Notes on a nanobody against a DUF2922 domain-containing protein from Bacillus thermotolerans

One phenylalanine stands out on this target: it is the only aromatic residue at the site where the nanobody sits. It lies in a loop, next to an isoleucine, and around it are oily residues from helices and strands, with a lysine and a few acids among them. The target is a DUF2922 domain-containing protein from Bacillus thermotolerans, and the sequence used may be one domain of it.

Target sequence: MNTVLELYFISQLGEEEKMTVRNPKPDLTADEIKSVMEDMIAADIFVTPSGAIASPSRARYVKRTTQDVEF

Starting nanobody sequence: QVQLQESGGGLVQAGGSLRLSCAASGIIISKMPNAWYRQTPGKQRERIAIIFSGDIIIYVDSVKGRFTISRDDAKNTMYLQMNSLIPEDTAVYYCNLAKLGPEPDLDFWGRGTQVTVSS

Predicted starting complex, target first:
């Protein structure tokens, strides 16, 4: 199964910008995720079209599943 | 006295694989972000992968699906598995431990290991 963790930040210009984590651990807690988002901001190494990431906004796991239809 | 020592570089044909290692002493690498950078002559160093706590990993697009960063906390060592190598991956590869803060701080860097991918 293909699961990603989507991290949404508010950029310096106030836009919501998404960063995507491939192959995330499936059971990270909200506190763990937010703590890493704060570390990503503090590292100051990420640039989006609307400037550097400045604050956490939200996060979600996204899982795509498919079901074959047999004839 | 923090030391980072890269190994595992070398010459490989296109399509091949290499695994880079970065052994650390004088610091516990799991307490800070661990990253791999690469540099070709005449260009700035480029961060290609970084791993945060909880194994949250960000890759640049040019290596997604081909490279995998990991670490072994018991050995205090980070790794870069490089698959499906292409000549454009030829560079000096550096490991890095980044300090978190609002100001530029001194980072810890390895000396670099050459990777050469022949066509």
């Amino acid at each position: 199964m293909n699961t990603v963790l989507e991290l949404y930040f508010i950029s310096q210009l106030g836009e919501e910008e998404k960063m995507t984590v491939r192959n995330p651990k499936p059971d990270l807690t909200a506190d763990e995720i937010k703590s890493v988002m704060e570390d990503m901001i503090a590292a100051d190494i990420f640039v989006t079209p609307s400037g550097a990431i400045a604050s956490p906004s939200r996060a979600r796991y996204v899982k795509r599943t498919t079901q074959d239809v047999e004839f | 006295q923090v030391q980072l020592q890269e190994s595992g570089g070398g010459l490989v044909q296109a399509g091949g694989s290499l695994r880079l290692s970065c052994a650390a002493s004088g610091i516990i690498i799991s307490k800070m972000p661990n990253a791999w950078y690469r540099q070709t002559p005449g260009k700035q160093r480029e961060r290609i992968a970084i791993i945060f706590s909880g194994d949250i990993i960000i890759y640049v697009d040019s290596v997604k699906g081909r490279f995998t960063i990991s670490r072994d906390d018991a050995k205090n060592t980070m790794y870069l598995q490089m698959n499906s190598l292409i000549p454009e991956d030829t560079a000096v590869y550096y490991c890095n431990l980044a300090k978190l803060g609002p100001e530029p701080d001194l980072d810890f860097w390895g000396r670099g290991t050459q990777v050469t991918v022949s066509s």

Both chains are numbered sequentially from their first residue, so the nanobody numbers follow no antibody scheme. The structures are computed, and every statement about binding comes from a structure prediction model's scoring of the interface, not from a measurement.

The phenylalanine is the target's Phe46. In the starting model, three binder residues pack on it: Phe52 and Ile58 from CDR2, and Arg47 from the framework, whose side chain also hydrogen-bonds to the backbone of the target's Ile45. Phe52 reaches further, to Val36, Asp39 and Met40 on the target's helices, and Ile58 also touches Met40. Elsewhere in CDR2, Ile56 packs on the target's Val21, Leu28 and Val36, while Asp55 forms a salt bridge with Lys25. From CDR3, Leu100 packs on Asp39 and Ala43. Each mutant below is built on the running best, which at first is this starting design.

The first substitution is glutamate in place of Asp55, in CDR2. The mutant's affinity for the target is estimated to be higher than that of the starting design. Asp55 both packs on the target's Lys25 and pairs with its charge. Glu55 has the same negative charge on a longer side chain, and the model keeps the packing but no longer shows the salt bridge. The listed contacts therefore don't explain the gain. Glu55 is carried forward in the running best.

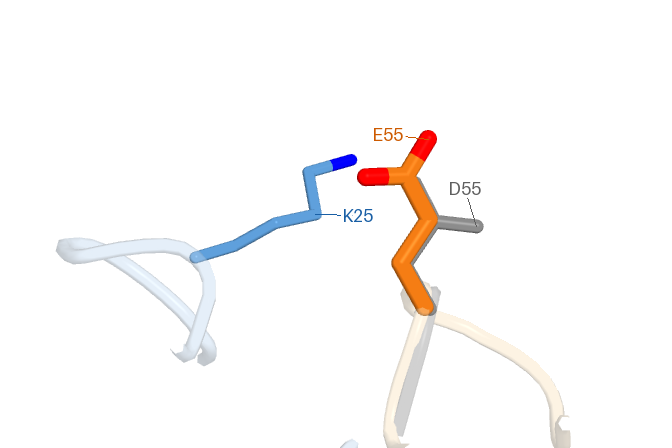
Close-up of glutamate in place of Asp55, with the old side chain in gray, the new one in orange and the target's Lys25 in blue. The close-ups each come from a single predicted structure, whose polar contacts are dashed; the text counts only contacts that most of the models share.

Next come two substitutions together: aspartate in place of Gly54 in CDR2, and glutamate in place of Gly101 in CDR3. Predicted effect on the binder's hold on the target: much looser. Gly54 only grazes the target's Lys25 and Leu28, and Gly101 does the same with Ala42. With both acids in place, the model can't settle on a way to dock the binder. Charge may be part of the reason, since two negative charges are added against a site that already holds the acids Glu32 and Asp39. The pair can't show which position matters more. The running best stays as it was.

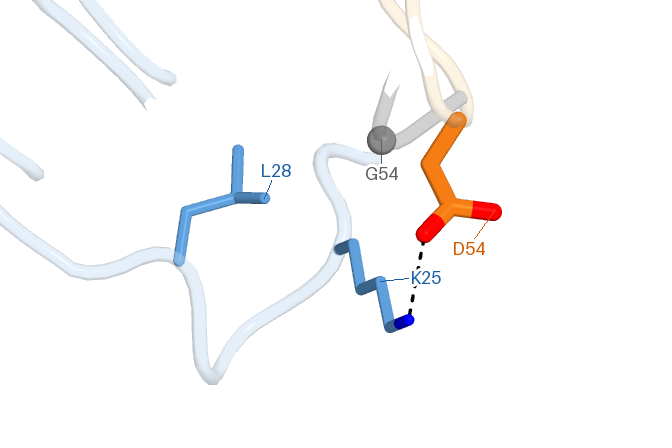
Close-up of aspartate in place of Gly54, with the target's Lys25 and Leu28.

The next mutant has leucine in place of Phe52 and arginine in place of Ile58, both in CDR2. Computed for this pair: far weaker binding to the target. Phe52 packs on the target's Val36, Asp39, Met40 and Phe46, and Ile58 packs on Met40 and Phe46, so both substitutions fall around the same aromatic residue. No dependable placement of the mutant emerges. Arginine probably suits this spot badly because it brings a charge to an oily patch, but the leucine changes at the same time and the two effects can't be separated here. Neither substitution is kept.

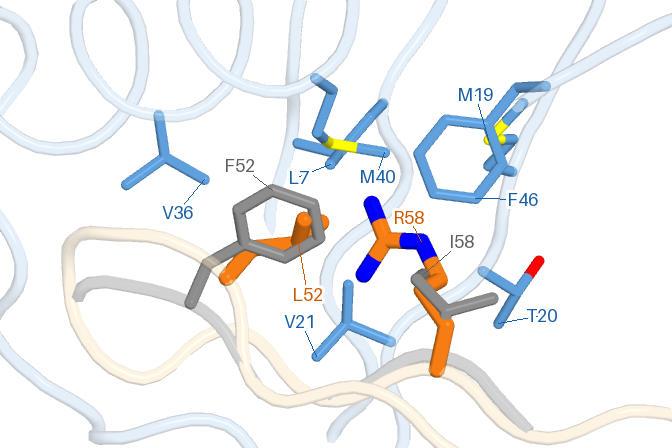
Close-up of leucine in place of Phe52 and arginine in place of Ile58, laid onto the earlier design's pose, with the target's Leu7, Met19, Thr20, Val21, Val36, Met40 and Phe46.

Now valine in place of Met32, in CDR1. This mutant is likely to bind the target less avidly than the running best. Neither Met32 nor Val32 has a steady contact with the target, so any effect must be indirect. The one recorded change is elsewhere: Ile56 no longer packs on the target's Leu5. Why a CDR1 residue would matter to that contact isn't clear from the model. Met32 stays.

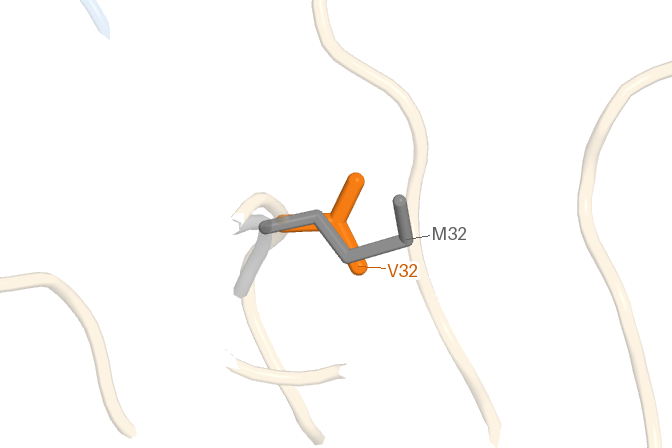
Close-up of valine in place of Met32, where no target residue is close enough to be drawn.

Position 58 comes up again, this time alone, with threonine in place of Ile58. The substitution likely makes the binder a much looser one than the running best. Ile58 packs on the target's Met40 and Phe46; with Thr58 the model finds no pose it trusts. Threonine is smaller and more polar than isoleucine, which probably makes it a poor filler between two oily side chains. Because nothing else changes, the predicted loss belongs to this position. Ile58 stays.

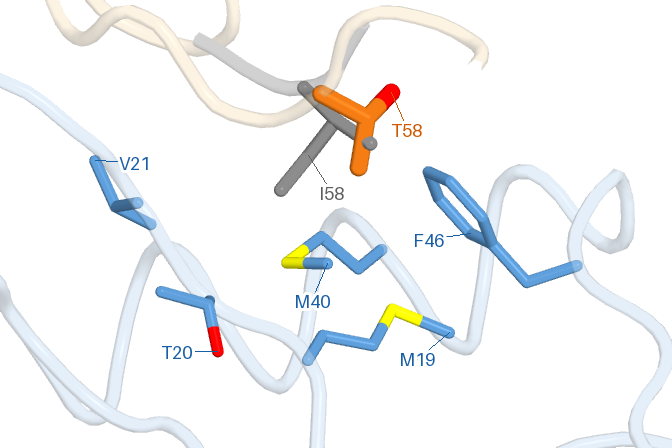
Close-up of threonine in place of Ile58, laid onto the earlier design's pose, with the target's Met19, Thr20, Val21, Met40 and Phe46.

The next mutant pairs valine in place of Ile29, in CDR1, with histidine in place of Gly54, in CDR2. Its affinity for the target is estimated to be higher than that of the running best. Residue 29 has no steady contact with the target before or after. At 54, the glycine's faint touch on Lys25 and Leu28 gives way to a histidine that packs on the target's Leu28 and Glu32. The added side chain, with more surface to offer, may account for the gain, but the pair is never split, so the valine can't be ruled out as a contributor. Both Val29 and His54 join the running best.

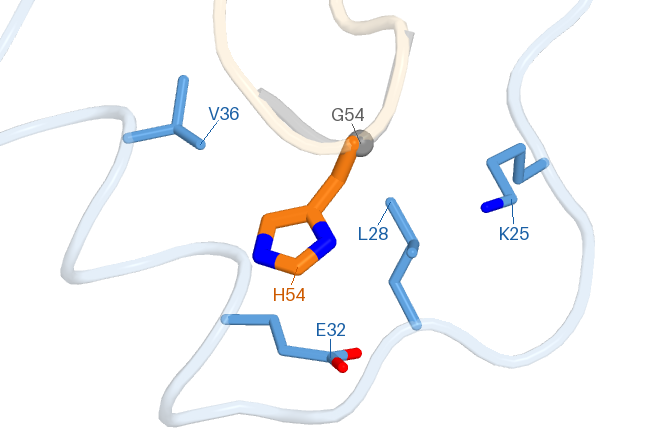
Close-up of histidine in place of Gly54, with the target's Lys25, Leu28, Glu32 and Val36.

Leucine in place of Phe52 now gets its own test. Predicted effect on the binder's hold on the target: much looser. Phe52 spans the target's Val36, Asp39, Met40 and Phe46, and once it is leucine the model loses any firm docking. Leucine is still oily, so oiliness alone doesn't seem to be enough; the likely shortfall is the size and flat aromatic face of phenylalanine. This also shows that the leucine in the earlier pair with arginine is damaging by itself in the model. Phe52 stays.

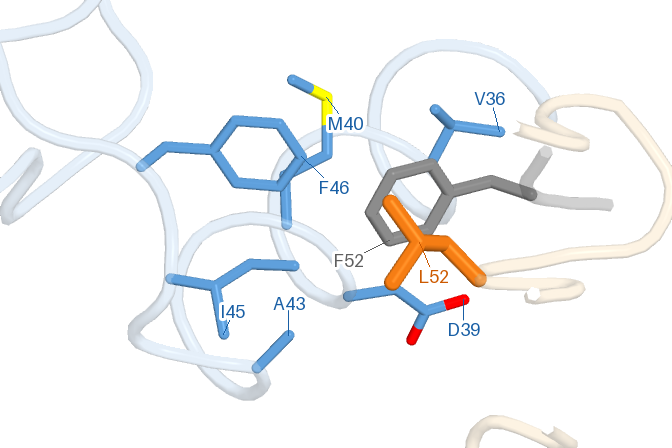
Close-up of leucine in place of Phe52, with the target's Val36, Asp39, Met40, Ala43, Ile45 and Phe46.

Three CDR2 substitutions follow: phenylalanine in place of Ile50, aspartate in place of Glu55, and tyrosine in place of Ile58. Computed for the three together: far weaker binding to the target. Ile50 packs on the target's Phe46, Glu55 on Lys25, and Ile58 on Met40 and Phe46, and none of these contacts can be placed with confidence in the mutant. Two isoleucines near Phe46 become larger aromatics at once, so crowding is a plausible cause. The mutant doesn't say which of the three does the harm. The running best keeps Ile50, Glu55 and Ile58.

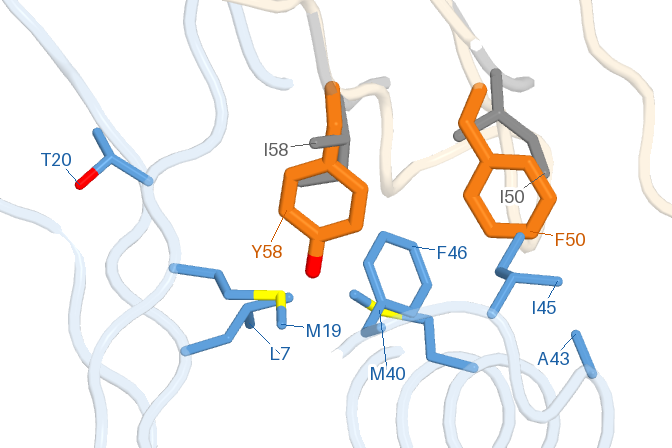
Close-up of tyrosine in place of Ile58 and phenylalanine in place of Ile50, laid onto the earlier design's pose, with the target's Leu7, Met19, Thr20, Met40, Ala43, Ile45 and Phe46.

The next pair is leucine in place of Ile56, in CDR2, and methionine in place of Leu100, in CDR3. This mutant is likely to bind the target far less avidly than the running best. Ile56 packs on the target's Val21, Leu28 and Val36, and Leu100 on Asp39, Ala42 and Ala43. Both replacements are oily and of similar size, yet the docking is no longer predicted with any confidence. One guess is that the fit depends on side-chain shape, but the contacts don't establish it, and the two positions aren't separated. Ile56 and Leu100 stay.

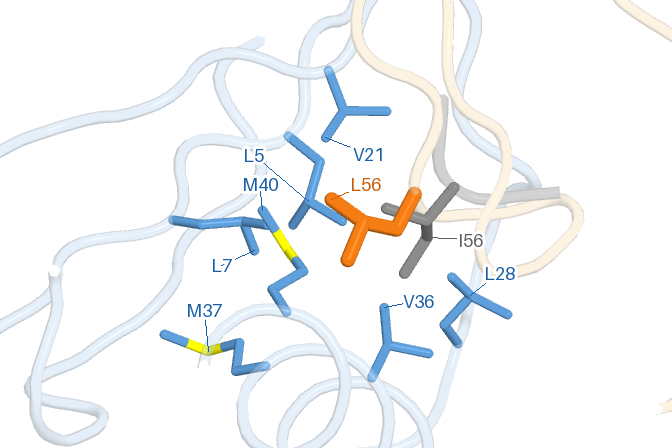
Close-up of leucine in place of Ile56, laid onto the earlier design's pose, with the target's Leu5, Leu7, Val21, Leu28, Val36, Met37 and Met40.

Another triple: aspartate in place of Glu55 in CDR2, with leucine in place of Ala98 and lysine in place of Asp105, both in CDR3. Together they likely make the binder a tighter one than the running best. Asp55 restores the modelled salt bridge with the target's Lys25. Ala98 and Asp105 have no steady contact, whereas Leu98 packs on Ala43, and Lys105 packs on Ala43 and hydrogen-bonds through its side chain to that residue's backbone. The added contacts from CDR3 may explain the gain, though credit can't be divided among the three. All three are carried forward, so position 55 is aspartate again.

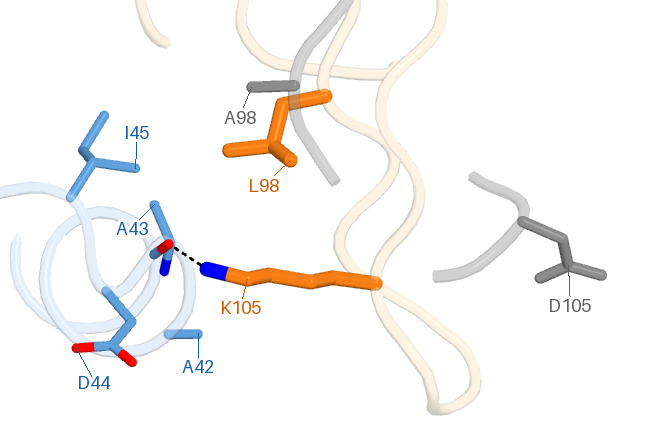
Close-up of lysine in place of Asp105 and leucine in place of Ala98, with the old binder laid onto the new pose and the target's Ala42, Ala43, Asp44 and Ile45.

Methionine in place of Ile58 is now combined with glutamine in place of Leu100. The mutant's affinity for the target is estimated to be much lower than that of the running best. This time the contacts remain visible. Met58 keeps Phe46 but trades Met40 for Met19, and Gln100 packs on Ala42 and Ala43 but no longer on Asp39. Lys105 also stops packing on Ala43. Glutamine's polarity is a likely handicap where leucine lay against alanines, but methionine's share is unknown. Ile58 and Leu100 stay.

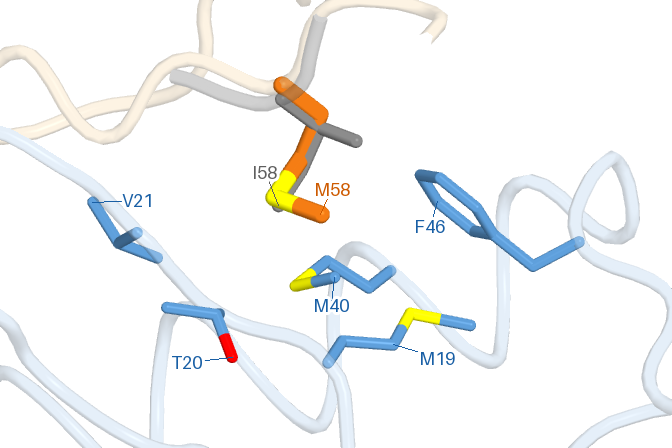
Close-up of methionine in place of Ile58, with the target's Met19, Thr20, Val21, Met40 and Phe46.

Next are tyrosine in place of His54 and valine in place of Ile58. Predicted effect on the binder's hold on the target: neither tighter nor looser. Tyr54 keeps the histidine's packing on the target's Leu28 and Glu32 and adds Val36. Val58 keeps Phe46 but gives up Met40. Valine is oily and branched like isoleucine, only smaller, which may be why it is tolerated where threonine isn't. A small gain at one position could also be hiding a small loss at the other. The running best is unchanged.

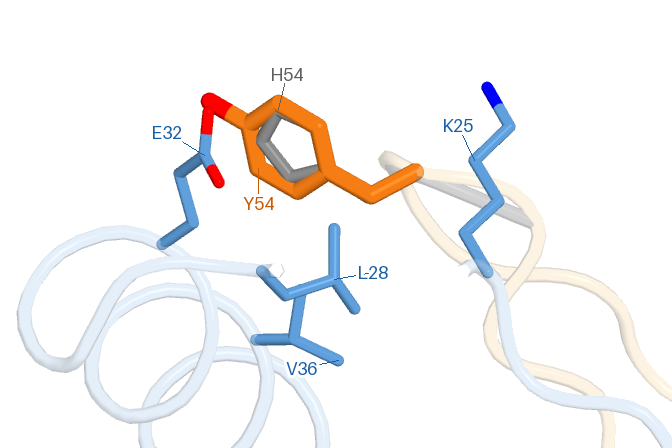
Close-up of tyrosine in place of His54, with the target's Lys25, Leu28, Glu32 and Val36.

Proline in place of Lys105 is tested alone. Computed for this substitution: essentially unaltered binding to the target. Lys105 packs on the target's Ala43 and hydrogen-bonds to its backbone; Pro105 keeps the packing and loses the hydrogen bond. By inference, that hydrogen bond adds little to the prediction, and an uncharged side chain serves about as well here. Lys105 stays in the running best.

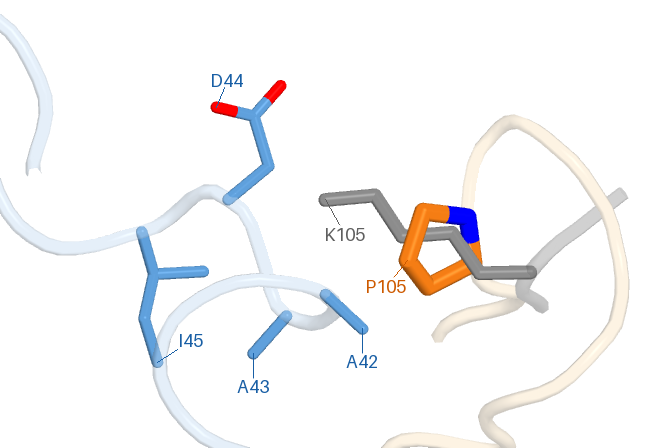
Close-up of proline in place of Lys105, with the target's Ala42, Ala43, Asp44 and Ile45.

Three neighbors in CDR2 change next: leucine in place of Phe52, leucine in place of Ser53, and tyrosine in place of His54. This mutant is likely to bind the target far less avidly than the running best. Leu52 still packs on the target's Val36 and Met40 but loses Asp39 and Phe46. Leu53 makes only light contact with Val36 and Asp39, hardly more than Ser53 did with Val36, and Tyr54 again adds Val36. The smaller, non-aromatic side chain at 52 is the likeliest cause, in line with its result alone. The running best stays.

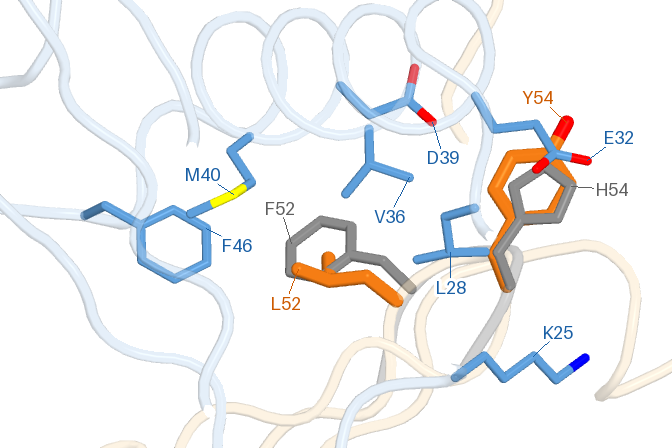
Close-up of leucine in place of Phe52 and tyrosine in place of His54, with the target's Lys25, Leu28, Glu32, Val36, Asp39, Met40 and Phe46.

Valine in place of Met32 returns, joined by tyrosine in place of His54. Together they likely make the binder neither tighter nor looser than the running best. Residue 32 again has no steady contact, and Tyr54 packs on the target's Leu28, Glu32 and Val36. Val32 looked harmful in the earlier background but not here; whether the tyrosine offsets it or the later substitutions make it harmless can't be told. Met32 and His54 stay.

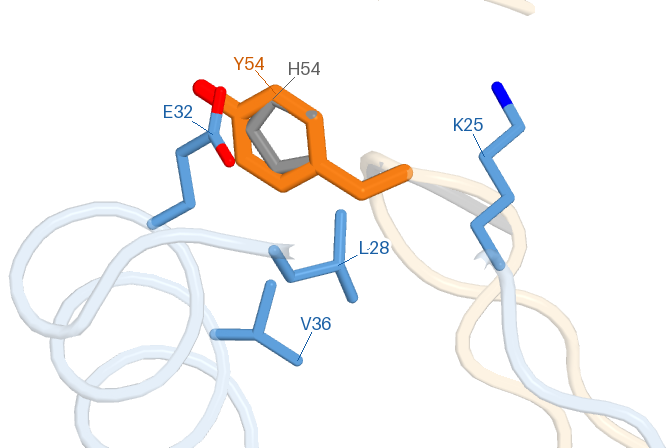
Close-up of tyrosine in place of His54, with the target's Lys25, Leu28, Glu32 and Val36.

The next mutant puts lysine in place of Ser53, in CDR2, and lysine in place of Leu100, in CDR3. Its affinity for the target is estimated to be lower than that of the running best. Lys53 gains plenty on paper: a hydrogen bond to the target's Ser35, packing on Ser35 and Val36, and a salt bridge with Asp39. Lys100 also pairs with Asp39 but gives up leucine's packing on Asp39 and Ala43, and Lys105 loses its packing on Ala43 too. The lost oily contact probably outweighs the new charge pairs, though the two lysines are not tested apart. Neither is kept.

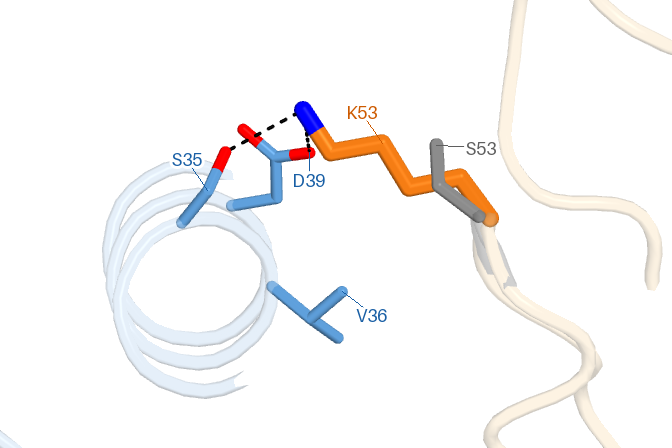
Close-up of lysine in place of Ser53, with the target's Ser35, Val36 and Asp39.

The overall best is therefore the running best that gained Asp55, Leu98 and Lys105. It differs from the starting design by Val29, His54, Leu98 and Lys105, and its predicted binding is far better than the start's.

Final nanobody sequence: QVQLQESGGGLVQAGGSLRLSCAASGIIVSKMPNAWYRQTPGKQRERIAIIFSHDIIIYVDSVKGRFTISRDDAKNTMYLQMNSLIPEDTAVYYCNLLKLGPEPKLDFWGRGTQVTVSS

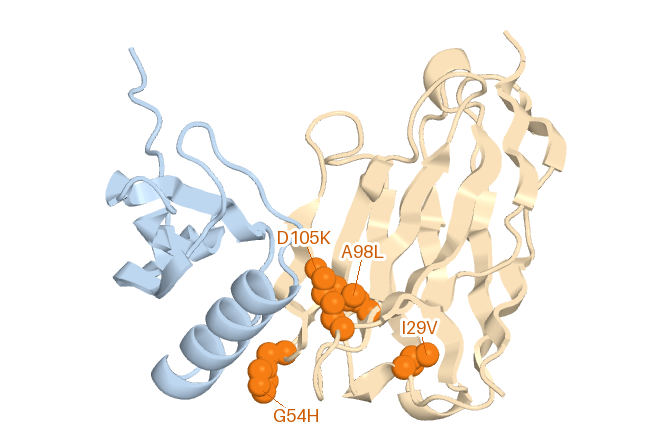
The whole final complex, with the target in pale blue, the binder in pale orange, and the side chains that differ from the start shown as orange spheres.

For this target, the predictions favor an oily CDR2 built around Phe46. Position 52 carries the clearest demand: a phenylalanine, since leucine fares far worse alone and in both combinations. Position 58 favors a branched, oily side chain. Isoleucine serves, valine appears tolerable, and threonine fails alone; arginine, tyrosine and methionine appear only in losing combinations. Ile50 and Ile56 are best left alone, though each was changed only alongside something else.

Position 54 favors a ring that can lie on Leu28 and Glu32, histidine or tyrosine, while aspartate there belongs to a failed pair. Position 55 favors an acid facing Lys25, and the choice between aspartate and glutamate remains open. In CDR3, the predictions favor leucine at 100, with methionine, glutamine and lysine all in losing pairs, and leucine at 98 looks useful beside Ala43. Position 105 accepts lysine or proline. Above all, the predictions advise against trading oily contacts around Phe46 and Ala43 for polar or charged ones, even when a new salt bridge appears in the model.